Q: The target is tRNA 5-hydroxyuridine methyltransferase from Negativicutes.

Target sequence: MTDTSDTSEFAALLREMEAYAAEHHVPIITENGRKVFLSVIRELRPHRVLEIGTAIGYSALLLAANGAEDARVTTLELSEERAALARSFIARSPYADRIELLQGDAGELLTELAGKYDFVFIDAAKGQYVDYFEKVQPLLTEDATIVADNVLFRGYVMGTEKAPRRYRTIVKRLRQYIELTSHAAGYKTEIFARGDGLAVSRRHAAHPEDER

Starting binder: MSDREEMKKEFLEYKKKYSKEELEKLRSDLYEYGEKVEEIKKKFKEEGGSEKEELKAFREVYKKFANSPQDIFEAAESDLYGLLISVLSEVIN

In silico complex, binder last:
Amino acid sequence: MTDTSDTSEFAALLREMEAYAAEHHVPIITENGRKVFLSVIRELRPHRVLEIGTAIGYSALLLAANGAEDARVTTLELSEERAALARSFIARSPYADRIELLQGDAGELLTELAGKYDFVFIDAAKGQYVDYFEKVQPLLTEDATIVADNVLFRGYVMGTEKAPRRYRTIVKRLRQYIELTSHAAGYKTEIFARGDGLAVSRRHAAHPEDER
Amino acid sequence: MSDREEMKKEFLEYKKKYSKEELEKLRSDLYEYGEKVEEIKKKFKEEGGSEKEELKAFREVYKKFANSPQDIFEAAESDLYGLLISVLSEVIN
Repeated sequence: MTDTSDTSEFAALLREMEAYAAEHHVPIITENGRKVFLSVIRELRPHRVLEIGTAIGYSALLLAANGAEDARVTTLELSEERAALARSFIARSPYADRIELLQGDAGELLTELAGKYDFVFIDAAKGQYVDYFEKVQPLLTEDATIVADNVLFRGYVMGTEKAPRRYRTIVKRLRQYIELTSHAAGYKTEIFARGDGLAVSRRHAAHPEDER
Repeated sequence: MSDREEMKKEFLEYKKKYSKEELEKLRSDLYEYGEKVEEIKKKFKEEGGSEKEELKAFREVYKKFANSPQDIFEAAESDLYGLLISVLSEVIN
């Protein structure tokens, strides 16, 4: 039997983070979005995860806990305040030695990273998703999966309703992301409409059957 | 619905979520952001440059405000930040 006290302490930490997010109005993945997110992670059991948008570290912990037994997470956070808070929460978890948080601009950090990742989670800077997708390409394994959150953005991206003017740029850029990933060579992209929408883009090696 | 009405509706929701002090900081940050955006627009008008280079310059300014509510700054077009500040000032009252 595994040590249930460690599991209990981790569950309590996650509840504390949920309560913190509610009290301080920090967006974390909703219950419905989390179900889809966890389903994808548990199917894939990734070993080397890159996350863009740490926030307070909630999804980073979910990625570490639900990935492969040896899962390692590199997570990127622009905000110094959120990064400090996330480091504090992560340090209290059983996954502290598996999670590396880098504070900085993801657009810059992605050009400096080395290594190969089999899973990428994009959950920050909705106007930059195309840039992030392009920049992660040299960092991927042949069978990597890229998940982008909030791709439907309150329903404005694929709906018929006209977005408010202040959101037109975000909606345009998210539509560009969906167009890009729908036509990217070597990818199969599915969009799950639950929550604010997840785009799941699965990379695959060239195969004669796939080229037909 | 007008841009002002939409912005006011959103900021009234922010008023439920954020303290007056936090909203005043957001307004101060928007003033500073707007000034830096104007500097970038002037530079690119005078010196030229590609749209990609200009967007990169805006992103560098945007990074300075990483601790502010990001959806407001992501949506703040340069020609709308003055309206955002005006509406936010009205809501803070």

A: All structures and binding effects discussed here are computed predictions, not measurements.

Q: What does D3T do in the binder's first helix?

A: It ranks lower than the starting binder, which remains the template. Neither version settles reliably on the target, so contacts cannot explain the drop.

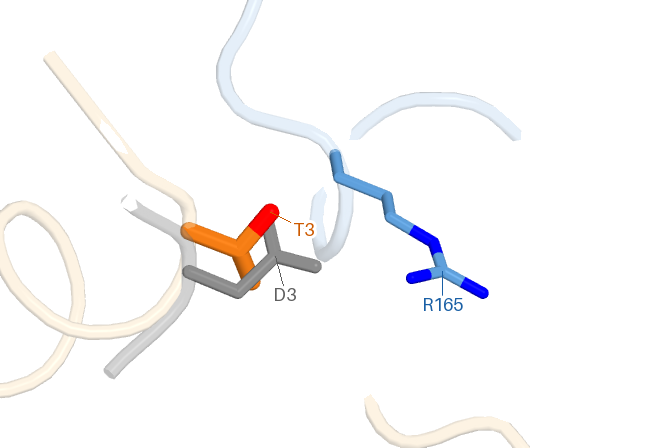
D3T is shown with target R165, with the old side chain gray, the new one orange and the target blue. Throughout, dashed lines are the polar contacts of just the one model drawn; the discussion ignores those that don't recur across predictions.

Q: What about Q70E, in helix 4?

A: Predicted binding is improved, and this design becomes the template. The binder now takes a well-defined position, with its E70 forming a salt bridge to target R154. Glutamate is about the size of glutamine but negatively charged, which probably helps anchor it by that loop arginine.

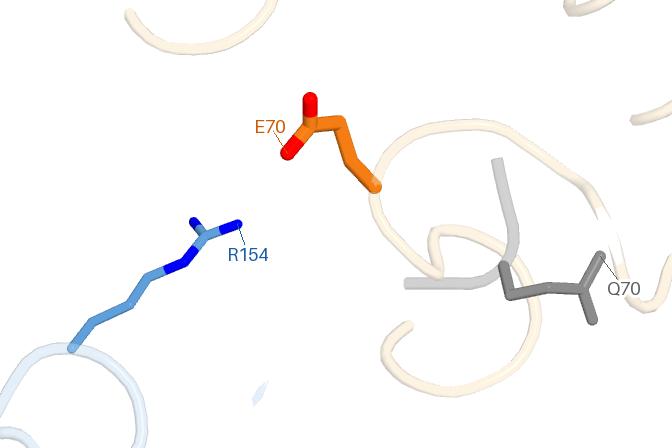
Q70E is shown with target R154, with the old binder laid onto the new pose.

Q: And A66P, in the loop before helix 4?

A: The modelled interaction gets much stronger, so the swap is kept. Alanine rests against target L78, whereas proline touches both L78 and S79. Its ring also restricts the backbone, which may hold the binder loop in a shape that fits this target loop.

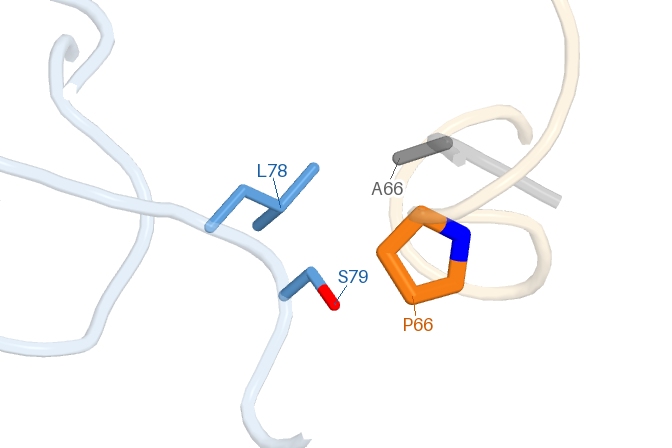
A66P is shown with target L78 and S79.

Q: How does L83E/L84F fare in helix 5?

A: It ranks higher, and both swaps join the template. Binder position 83 makes no lasting target contact with either side chain. At 84, leucine has none, but phenylalanine lies against target R166, and aromatic rings pair well with arginine. Elsewhere, the binder's P66 backbone gains a hydrogen bond to target R82 and its E70 settles against target A125, while its A75 leaves R166. F84 is a plausible contributor, but neither swap is tested alone.

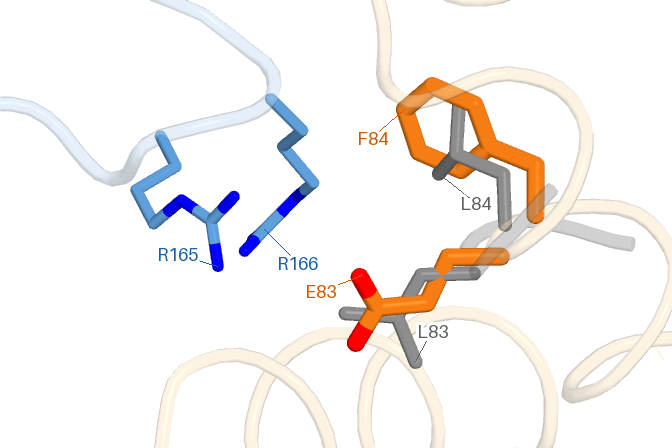
L83E/L84F is shown with target R165 and R166.

Q: Back in helix 1, what happens with E10Y?

A: The design is a poorer predicted binder, so E10 stays. Glutamate forms a salt bridge with target R166 and a hydrogen bond with target Y167, while tyrosine only leans on R166. New contacts elsewhere, including binder E6 with target P164, apparently cannot replace those polar links.

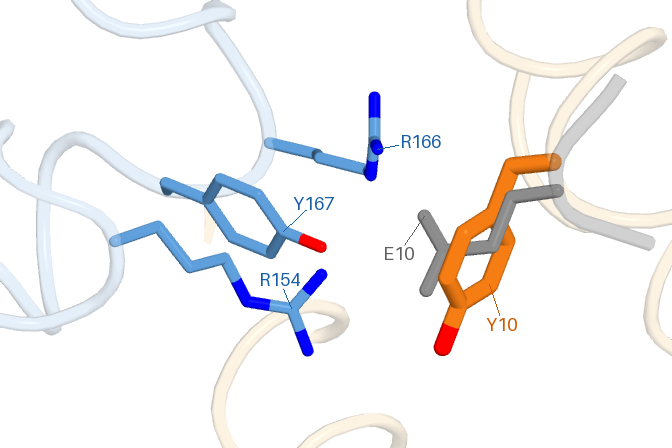
E10Y is shown with target R154, R166 and Y167.

Q: What comes of R59K/E77D, in helices 3 and 4?

A: Predicted binding is sharply reduced, and the pair is dropped. In the template, binder R59 forms a salt bridge with target D105, touches Q128 and hydrogen-bonds to Y132, while binder E77 pairs with target R173. Both swaps preserve charge, yet the binder can no longer be placed reliably. This design alone cannot show which matters more.

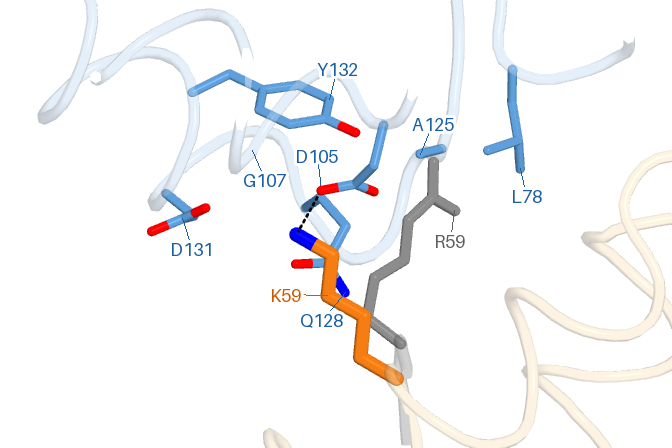
R59K from the double swap is shown with target residues including D105, Q128 and Y132.

Q: What does E77D do alone?

A: It ranks lower than the template, which keeps E77. Aspartate retains the salt bridge to target R173 and also presses against that residue, so the local contacts offer no clear explanation. The shorter side chain may force a shift, since binder D71 loses touch with target F153.

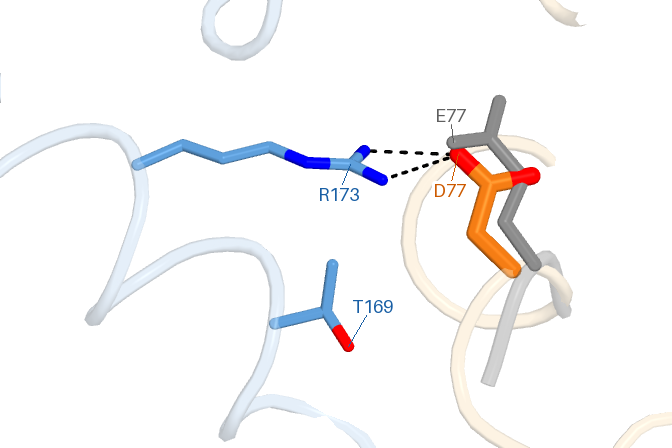
E77D is shown with target T169 and R173.

Q: And R59K alone?

A: This design is predicted to bind far worse and is set aside. Lysine still touches target Q128 but loses the links to D105 and Y132, and the binder's P66 loses its hydrogen bond to target R82. Arginine's flat, branched tip can donate hydrogen bonds in several directions, which lysine's single amine apparently cannot match here. This swap could explain much of the double swap's decline.

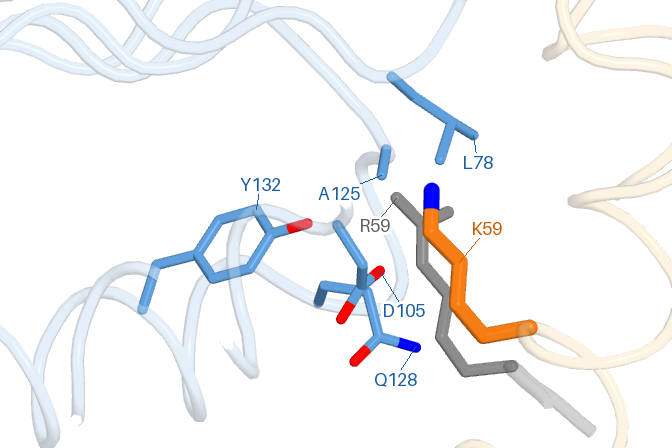
R59K is shown with target L78, D105, A125, Q128 and Y132.

Q: How does E74L, in helix 4, compare with the template?

A: The modelled interaction gets weaker, so E74 remains. Glutamate hydrogen-bonds to the backbone of target G127, lies against I170 and R173, and forms a salt bridge with R173. Leucine nestles among target K126, G127, T169 and I170, but can make neither polar link. Its packing seems to be an incomplete substitute.

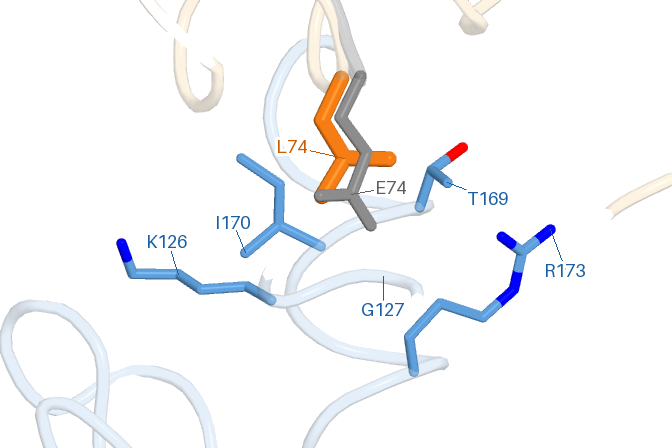
E74L is shown with target K126, G127, T169, I170 and R173.

Q: What if P66A returns the loop to alanine?

A: It ranks far lower, and proline stays. Alanine touches target L78 and S79 here, as proline does, but the backbone hydrogen bond to target R82 disappears. So does the one between binder R59 and target Y132. Together with the earlier gain from A66P, this suggests that proline works mainly by shaping the loop and positioning its neighbours.

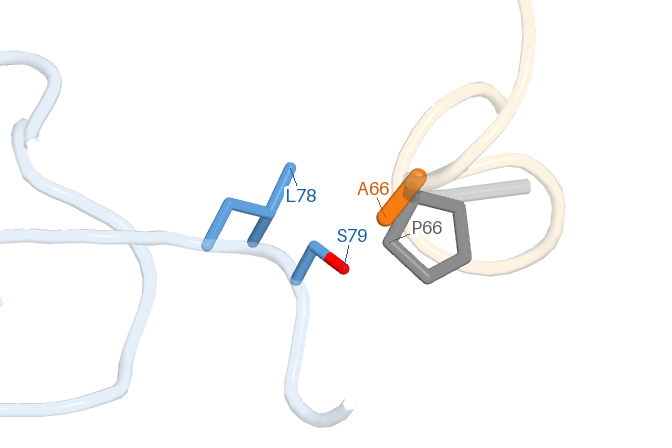
P66A is shown with target L78 and S79.

Q: What is the result of E10K/L55I, in helices 1 and 3?

A: It is a much poorer predicted binder, and neither swap is kept. In the template, binder E10 engages target R166 and Y167, while binder L55 only grazes target G127, Q128 and R173. The variant has no dependable placement. A positive lysine facing R166 is a likely source of repulsion, though its effect cannot be separated from that of L55I.

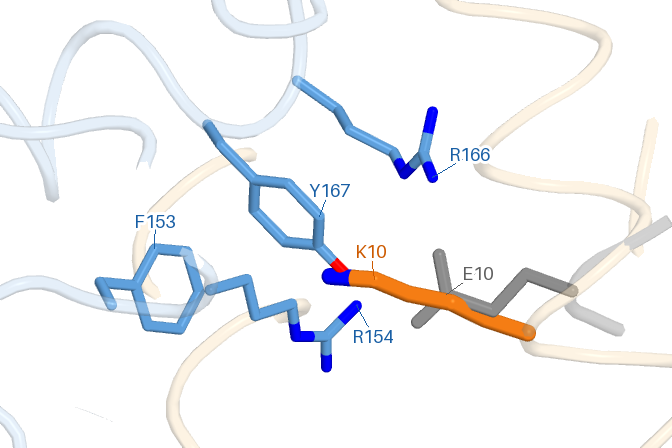
E10K is shown with target F153, R154, R166 and Y167, with the variant laid onto the template's pose.

Q: How about R59V in helix 3?

A: Predicted binding is greatly reduced, so R59 stays. Valine keeps the contact with target Q128, but this short, nonpolar side chain cannot bond to D105 or Y132. A new salt bridge from binder D71 to target R154 does not make up the difference. Lysine and valine lose the same links, suggesting that this site needs arginine's reach and geometry.

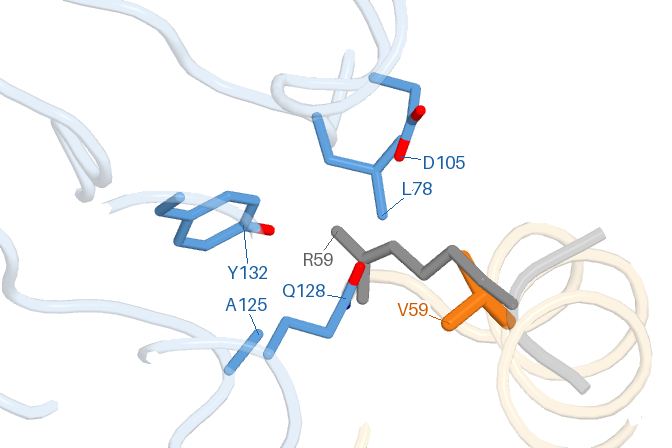
R59V is shown with target L78, D105, A125, Q128 and Y132.

Q: Where does K8L/E60K, in helices 1 and 3, land?

A: It ranks lower, leaving the template as it is. Neither lysine nor leucine at binder position 8 holds a target contact. Binder E60 sits near the similarly charged target E108, so lysine might seem a natural partner, but it forms no lasting contact. Meanwhile, binder P66 loses its hydrogen bond to target R82, and binder E70 its packing against target A125. The effect may be indirect, and cannot be assigned to either swap.

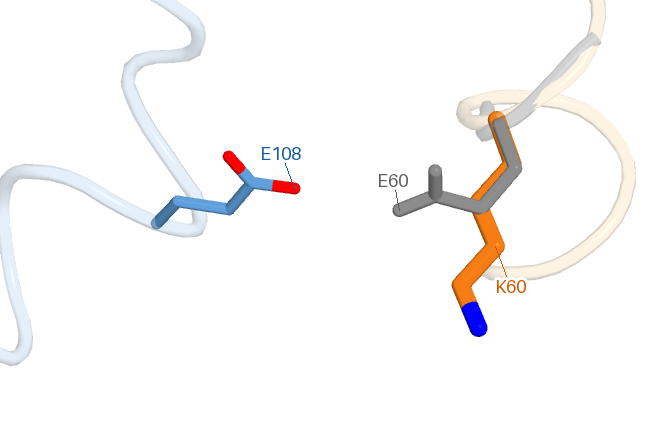
E60K is shown with target E108.

Q: What does N67K do in the loop before helix 4?

A: The modelled interaction gets far weaker, and N67 is retained. Asparagine hydrogen-bonds to target S79 and E81, whereas with lysine the binder's position becomes uncertain. Although lysine could in principle pair with E81, the site seems to suit a compact amide that can both donate and accept hydrogen bonds.

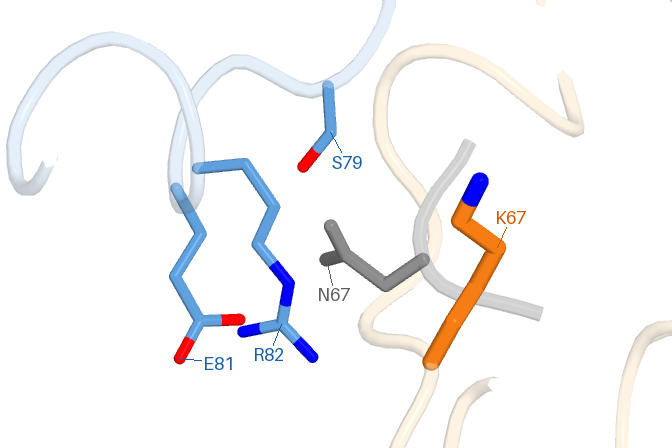
N67K is shown with target S79, E81 and R82.

Q: And E74D, in helix 4?

A: It is predicted to bind much worse, so the template keeps E74. Aspartate has the same charge but is one carbon shorter. It retains only the contact with target I170, losing those to G127 and R173. Leucine costs less at this position, perhaps because it offers extra packing, while aspartate leaves a charge short of its partners.

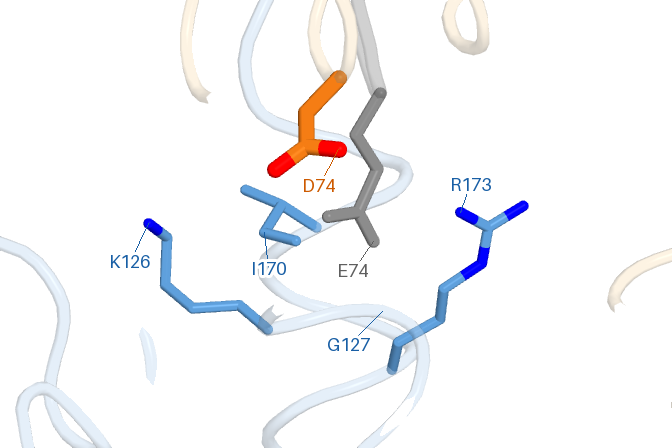
E74D is shown with target K126, G127, I170 and R173.

Q: Which design ranks highest overall?

A: The template carrying A66P/Q70E/L83E/L84F. It is a far better predicted binder than the start, with a confidently modelled interface.

Its sequence: MSDREEMKKEFLEYKKKYSKEELEKLRSDLYEYGEKVEEIKKKFKEEGGSEKEELKAFREVYKKFPNSPEDIFEAAESDLYGEFISVLSEVIN

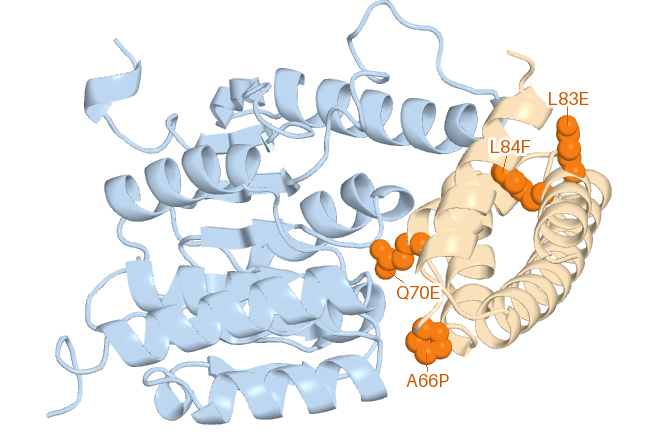
The whole complex shows the target in pale blue and the binder in pale orange, with A66P/Q70E/L83E/L84F as orange spheres.

Q: What does this target want from a binder?

A: The predictions favor acidic side chains facing the target's basic residues: binder E10 at target R166, and binder E74 and E77 at target R173, where glutamate's length appears to matter. Binder E70 is also favored, although it ends up hydrogen-bonded to the backbone of target A125 instead of paired with R154. Opposite target D105 and Y132, they favor arginine at binder position 59.

Along target L78 to R82, they favor a rigid proline at binder position 66 followed by a small, polar asparagine. An aromatic F84 against target R166 fits too, though it is supported only together with binder E83.

The predictions argue against shortening the key glutamates, trading their polar links for packing alone, or putting lysine at binder position 59 or 67. Keeping a charge is not enough when the new side chain lacks the reach or shape to meet its partners.